User: The target is a YbhB/YbcL family Raf kinase inhibitor-like protein from the Parcubacteria group.

Target sequence: MPSQYTCDGENISPPLEISGAPEETESFALIVDDPDAPGGVWDHWLAWNIPEDTAVIEEGVAPPGKAGTNSFGKTSYGGPCPPSGTHRYFFKLYALDSKLDIHSESPKNVLEGAMKGHILEQAKLVGLYRRSN

Starting antibody Fv, numbered sequentially along each chain: VH: DVQLQESGPSLVKPSQTLSLTCSVTGDSISNDQKSWIRKFPGNRLEYMGYVINGDYTYYNPSLKSRISITRDTSKNQYYLDLNSVTTEDTATYYCANMQRGYWGQGTLVTVSA VL: DIVLTQSPATLSVTPGNSVSLSCRASQSISDDLHWYQQKSHESPRLLIKYASKRVSGIPSRFRGRGRGTRFRLSINSVETEDFGMYFCQQSDRFPLTFGGGTKLEIK

This is the structural model for those sequences.
Amino acid sequence: MPSQYTCDGENISPPLEISGAPEETESFALIVDDPDAPGGVWDHWLAWNIPEDTAVIEEGVAPPGKAGTNSFGKTSYGGPCPPSGTHRYFFKLYALDSKLDIHSESPKNVLEGAMKGHILEQAKLVGLYRRSN
Amino acid sequence: DVQLQESGPSLVKPSQTLSLTCSVTGDSISNDQKSWIRKFPGNRLEYMGYVINGDYTYYNPSLKSRISITRDTSKNQYYLDLNSVTTEDTATYYCANMQRGYWGQGTLVTVSA
Amino acid sequence: DIVLTQSPATLSVTPGNSVSLSCRASQSISDDLHWYQQKSHESPRLLIKYASKRVSGIPSRFRGRGRGTRFRLSINSVETEDFGMYFCQQSDRFPLTFGGGTKLEIK
């Protein structure tokens, strides 16, 4: 991943393009996490109720819809900042057959619980990052 | 397909704890959001809260520390506890899956000395 | 909290006539407004999701419209089975809130 999307740069969200969603899609959900973190999976970005007609989430722009609380205690994107080694950052996008009725700022387990039984399709991108020092 | 059924006492004395059970059939509650709603005399509805995956909860601030919603996935049941009840808590109580629009038949609970 | 105001409180109608029920939100809730019917001694029945999307099995005489703060439920050619309470519910913000209801009664 370019450093501008990490703690070593501007720490802004990367651009994302959405295509190929099923016709039944009513919303999207986005989960960005790092399974390689020392204490377990670290959540970087959580969003849901992204409108079904969304084609692009612009660089540095919050997704339309609702935001969840990541492992930094924030609802905004938190960029890669691995303490050591190269970590994998999974960008997981879900096409859902409904909007989700959960409270704003919910953590990942609440979001994942609400998605059960509503997932039409999912896609995954993996970013790699290692700090130079 | 999915059925929700409330059960519990129909009469509770003031200052006691109101405890209700929702039994779910035709669906698993292990990773699904389950809500409690009540309808007061005069048809006013109030959303009480939910429980979901990892036993994470949301409670209506109007109920503050009086409410507890829990679940037992092995029995496919979830529960409402409402502490320190008064006559103003007299209502018909529903369990529901708000996301899918499934409601139980409701159970009337009267709070009376 | 989002306050939903329903009007009228009571509608008297002869079967065969059409009616329109109002729900106004205290703030914009986009299309996150749902309509329920509740008959005496029954659980609420979801009719319309997201302002205008009829739930499977709901007769086409029920139609919802609106967005933002103003919403309507229309019932064309009311049938005797349609009498009862109707309420709106919003899902834009927690706590979820309900309107005070409109009673649809004969005559």

All structures, and all gains or losses in binding, are computed rather than measured.

The first step is Y to D at position 50 of VL, where the tyrosine rests against target K99 and hydrogen-bonds to its backbone. Can I make this mutation without losing binding?

Model: No, binding is predicted to drop. No reliable pose emerges, but a negative charge near the lysine apparently cannot replace the ring's surface and reach.

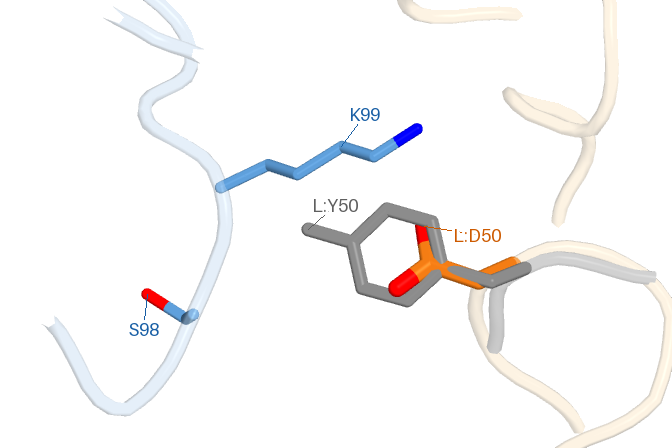
Y to D at VL position 50, overlaid on the earlier pose, with the old side chain gray, the new one orange, and target S98 and K99 blue. Only one of the repeated predictions is pictured each time, with dashes for its possible hydrogen bonds; the discussion ignores those that don't recur across predictions.

User: VL S91 only grazes target D101. True or false: S to T at position 91 changes binding very little.

Model: True, as modelled. Threonine forms a hydrogen bond to D101, but this brings no clear benefit, so serine stays.

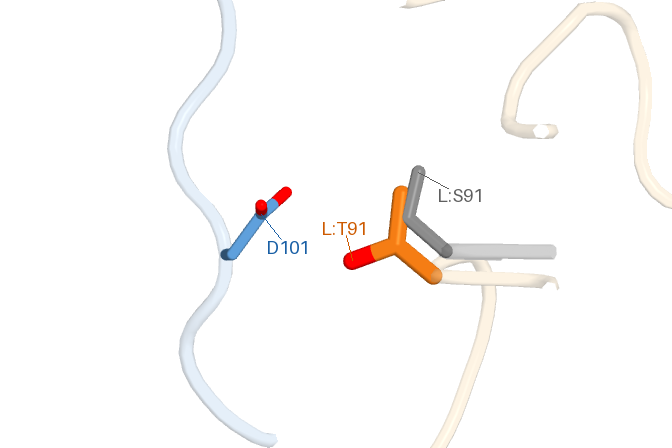
S to T at VL position 91, beside target D101.

User: VH M98 also just brushes target D101. Would M to K at position 98 make the antibody bind any differently?

Model: Yes, it is predicted to bind more weakly. The lysine's contacts are uncertain. Burying its charge may cost more than any pairing with D101 returns.

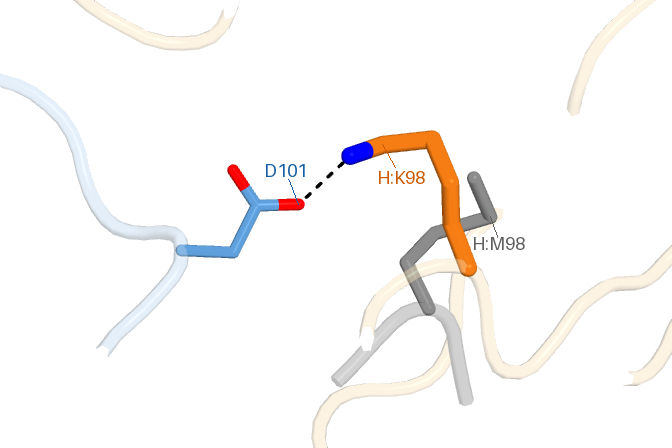
M to K at VH position 98, beside target D101.

User: Back to the VL tyrosine that lies against target K99. Is Y to G at position 50 favourable?

Model: No, it is predicted to be unfavourable, and the complex has no dependable pose. Glycine and aspartate both fall short here, which suggests that the tyrosine's contact with K99 matters.

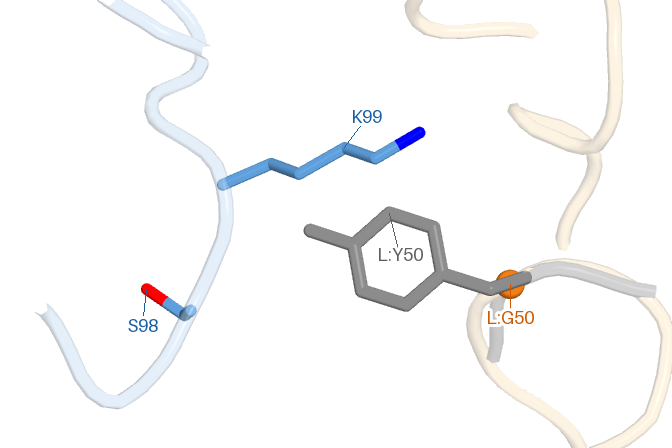
Y to G at VL position 50, overlaid on the earlier pose with target S98 and K99.

User: VH D32 makes marginal contact with target G113. Evaluate D to K at position 32: better binder, worse or equivalent?

Model: A far worse binder, by prediction. The variant cannot be placed reliably, and so faint an original contact does not explain the loss. The charge reversal may be responsible.

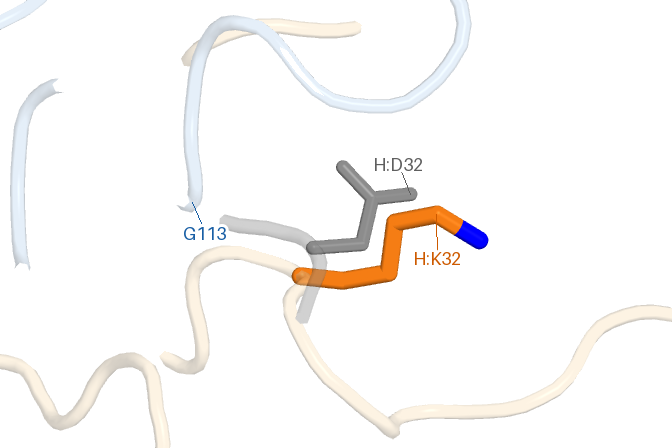
D to K at VH position 32, near target G113.

User: VH Q33 hydrogen-bonds to the backbone of target D101. What would you expect Q to P at position 33 to do to binding?

Model: Probably strengthen it, according to the prediction, so this becomes the running best. Proline only skims target D101 and I102, but VH Q99 gains a hydrogen bond to the D101 backbone, while VH I52 loses its contact with target G113. Proline may stiffen CDR-H1 while leaving room for Q99 to take over the bond.

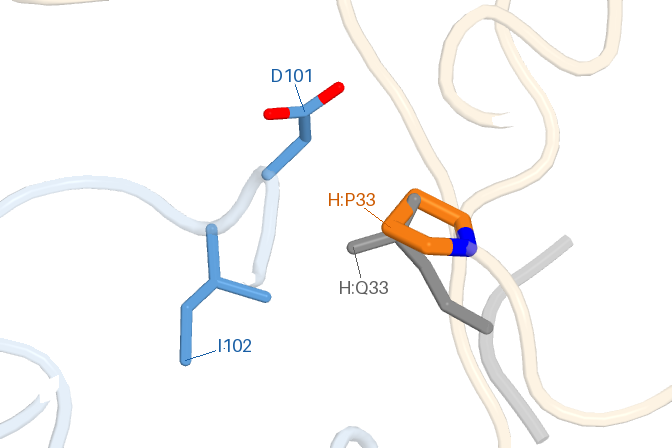
Q to P at VH position 33, with target D101 and I102.

User: With the proline carried forward, VH Y58 leans on target H103. Can I make Y to S at position 58 without losing binding?

Model: No, binding is expected to fall sharply. The new contacts are unresolved, but serine is probably too small to cover the histidine as an aromatic ring does.

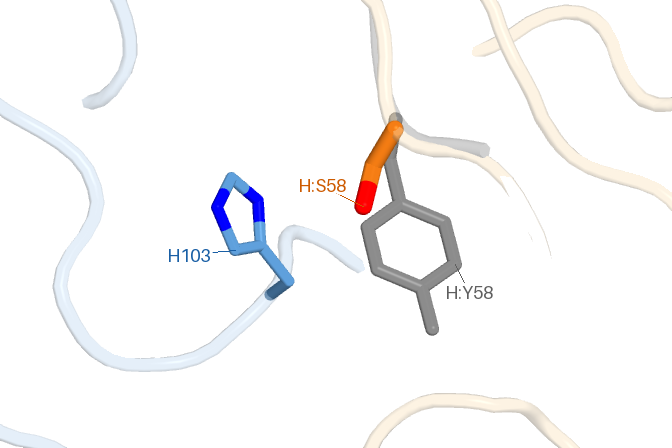
Y to S at VH position 58, overlaid on the earlier pose with target H103.

User: VL K53 forms a salt bridge with target E26. True or false: compared with the running best, K to Q at position 53 changes binding very little.

Model: False; predicted binding deteriorates greatly. There is no trustworthy pose to inspect, but neutral glutamine cannot form a salt bridge, which plausibly contributes.

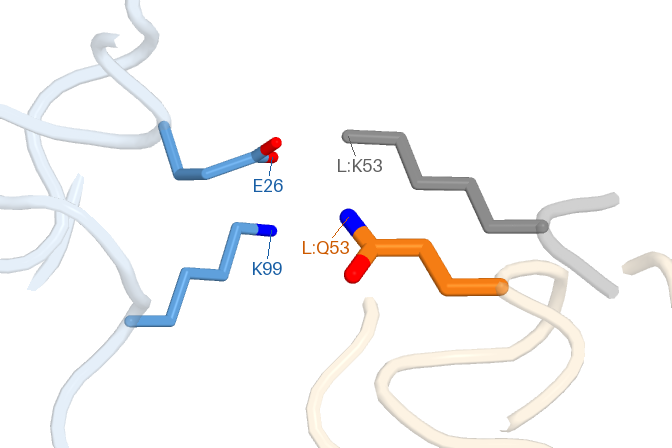
K to Q at VL position 53, with target E26 and K99.

User: VH Y50 sits against target I102 and hydrogen-bonds to both the backbone and side chain of H103. Would Y to H at position 50 change how the antibody binds?

Model: Yes, modelled binding is much weaker, and the pose is uncertain. Histidine is aromatic and polar too, but it is shorter and probably cannot reach the partners of the tyrosine's hydroxyl.

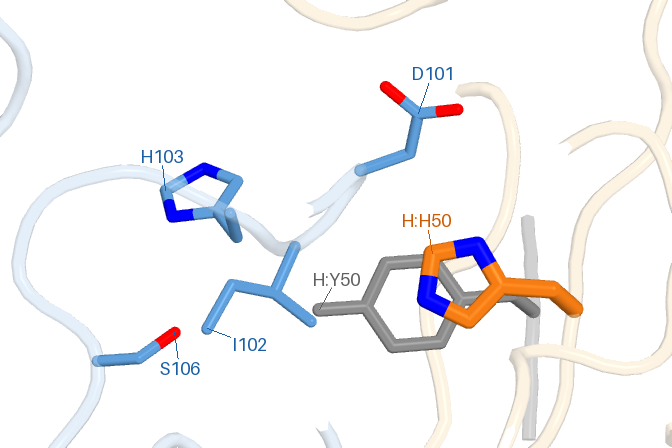
Y to H at VH position 50, with target D101, I102, H103 and S106.

User: In the running best, VH D32 now hydrogen-bonds to target H118. Is D to F at position 32 a favourable mutation?

Model: No, the prediction is strongly unfavourable. No clear pose is found, but phenylalanine's side chain cannot make that hydrogen bond and may be too bulky. Together with the lysine result, this suggests a preference for a small, acidic residue.

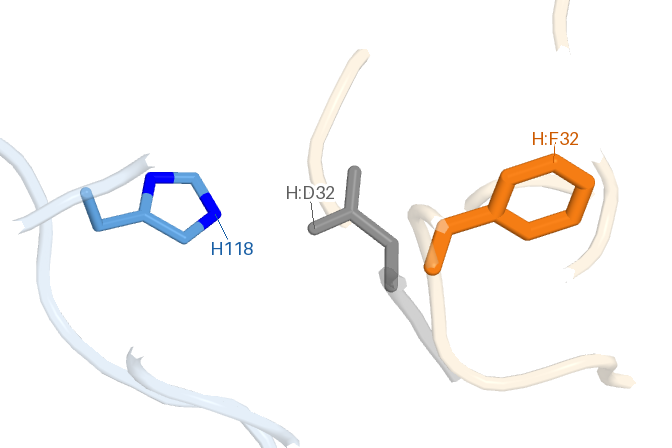
D to F at VH position 32, overlaid on the earlier pose with target H118.

User: VL F94 lies across target D101, I102 and H103. Evaluate F to W at position 94: better, worse or equivalent?

Model: A better binder by prediction, and the new running best. The pose shifts, and the tryptophan's packing centres on H103. VH I52 regains target G113, VH Y58 meets target V110, and VH Q99 hydrogen-bonds to the backbone of target K99. In exchange, VH Y56 leaves V110, and VH Y50 loses I102 and its bond to the H103 backbone. The larger ring may seat the whole Fv more favourably.

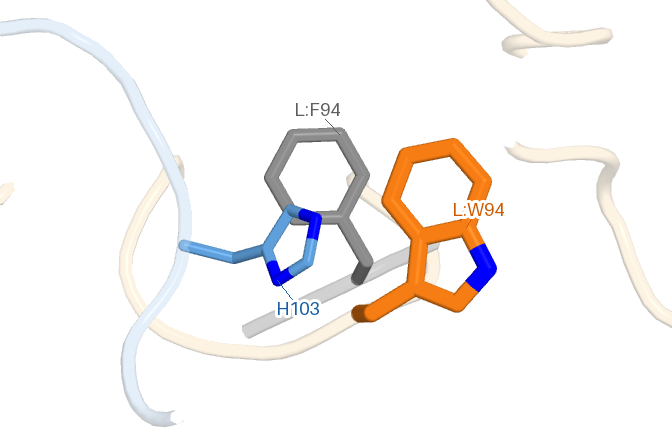
F to W at VL position 94, beside target H103, with the old binder overlaid on the new pose.

User: With VH P33 and VL W94 in place, VL L96 scarcely reaches target H103. What should L to K at position 96 do to binding, if anything?

Model: It is predicted to strengthen it, and the lysine joins the running best. It forms a salt bridge with target D101 and a hydrogen bond to that residue's backbone. VH Y50 recovers target I102 and the H103 backbone, and VH N53 settles against target G113. Salt bridges from VL D31 to target K99 and from VL K49 to D101 are lost. The likely advantage is a long, positive side chain that engages both the charge and the backbone of D101.

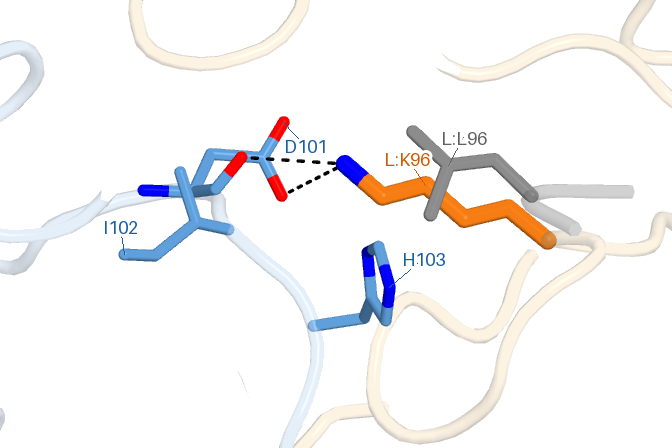
L to K at VL position 96, with target D101, I102 and H103.

User: In this new background, VH D32 still hydrogen-bonds to target H118. Can I now make D to K at position 32 without losing binding?

Model: No, computed binding drops steeply. The lysine finds no stable partner on the target. VH N31 gains contact with target K116, but VH Y50, N53 and Y56 lose interactions with target I102, G113 and N109, respectively. Lysine also fares badly before the H118 bond appears, so its charge or length probably matters beyond that bond.

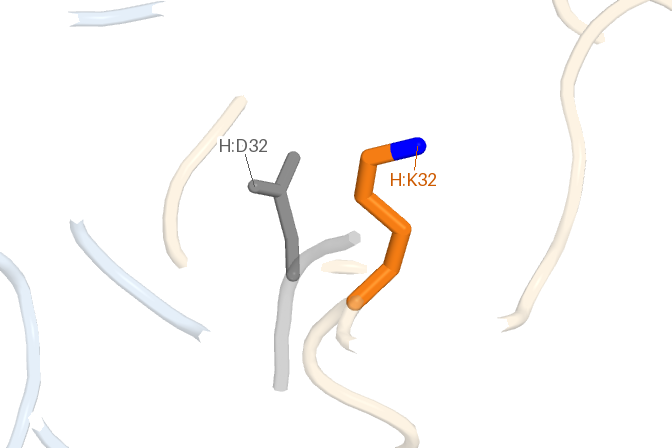
D to K at VH position 32, with the old binder overlaid on the new pose and no target residue close enough to draw.

User: VL W94 rests on target H103. True or false: the reversion, W to F at position 94, changes binding very little.

Model: False; predicted binding deteriorates severely. Phenylalanine still contacts H103, and VH N31 picks up target K116. However, VH Y50 loses target I102 and the H103 backbone bond, and VH Y56 loses its hydrogen bond to target N109. Tryptophan is preferred in both backgrounds, perhaps because its bulk influences how VH sits.

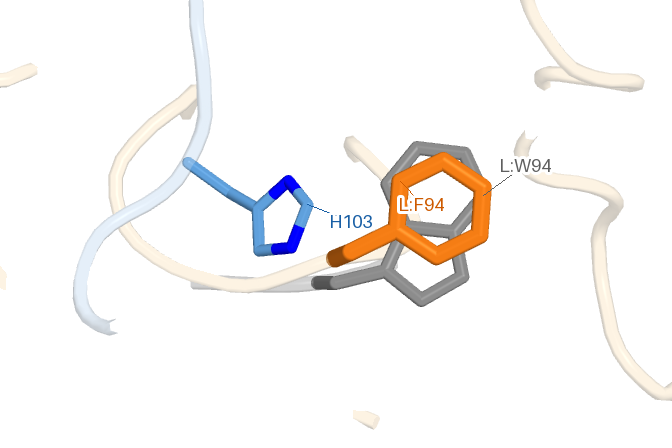
W to F at VL position 94, beside target H103.

User: VH N53 nestles against target G113 and K116. Would N to V at position 53 bind any differently from the running best?

Model: Yes, far more weakly in the prediction. Valine keeps both contacts, and only the packing of VH Y56 against target V110 disappears, which hardly explains so large an effect. A branched, nonpolar residue may suit this part of CDR-H2 poorly.

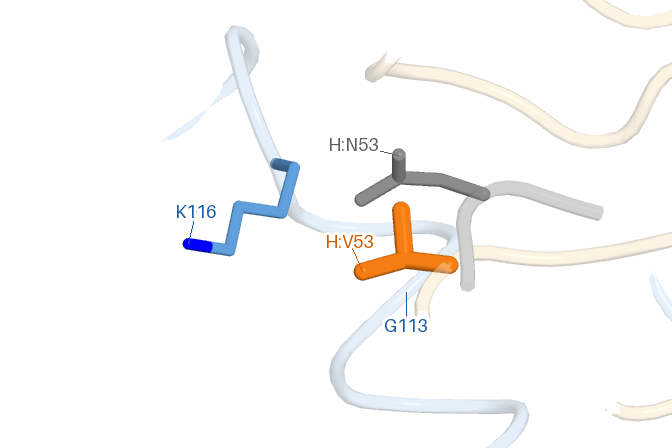
N to V at VH position 53, with target G113 and K116.

User: VL R93 makes a salt bridge with target E105. Is R to D at position 93 favourable for binding?

Model: No, it is predicted to be highly unfavourable. Aspartate loses the bridge and only brushes target H103, while VH I52 loses contact with target A114. The reversed charge probably turns attraction to E105 into repulsion.

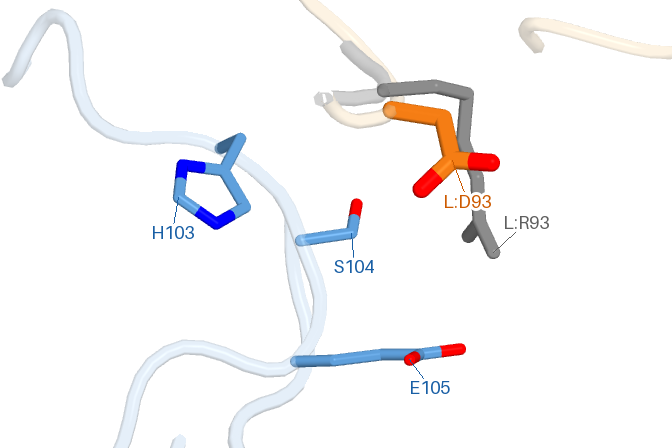
R to D at VL position 93, with target H103, S104 and E105.

User: Which design is best overall?

Model: The one combining Q to P at position 33 of VH, F to W at position 94 of VL, and L to K at position 96 of VL. It is predicted to bind far better than the starting design, and its interface is modelled with confidence.

Final design: VH: DVQLQESGPSLVKPSQTLSLTCSVTGDSISNDPKSWIRKFPGNRLEYMGYVINGDYTYYNPSLKSRISITRDTSKNQYYLDLNSVTTEDTATYYCANMQRGYWGQGTLVTVSA VL: DIVLTQSPATLSVTPGNSVSLSCRASQSISDDLHWYQQKSHESPRLLIKYASKRVSGIPSRFRGRGRGTRFRLSINSVETEDFGMYFCQQSDRWPKTFGGGTKLEIK

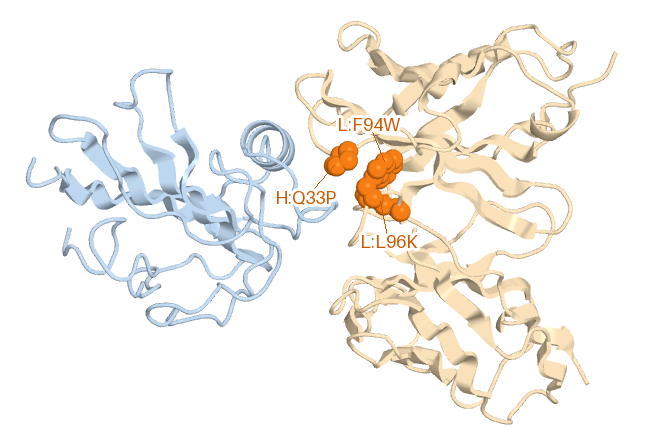
The whole final complex, with the target pale blue, the binder pale orange, and side chains that differ from the start as orange spheres.

User: What does this target want from a binder?

Model: The predictions favour aromatic rings and complementary charges along the target loop from K99 to E105. VH Y50, VH Y58 and VL W94 surround target H103, while VL Y50 covers target K99. Positive side chains at VL 96 and 93 pair with target D101 and E105.

On VH, they also favour proline at 33, a small acid at 32 facing target H118, and asparagine over valine at 53. VH I52 and Y56 cover the target helix from N109 to A114, VH Q99 hydrogen-bonds to target S98, D101 and H118, and VL D32 and D92 pair with target K66, though no step tests those positions.

The predictions argue against shrinking the aromatics, reversing the charge at VH 32 or VL 93, or placing a bulky ring at VH 32. Lysine is preferred to glutamine at VL 53 while it pairs with target E26, but it ends up near the like charge of target K99, so that preference may not persist. Avoid adding a charge merely because an opposite one is close: near target D101, lysine improves predicted binding at VL 96 and weakens it at VH 98.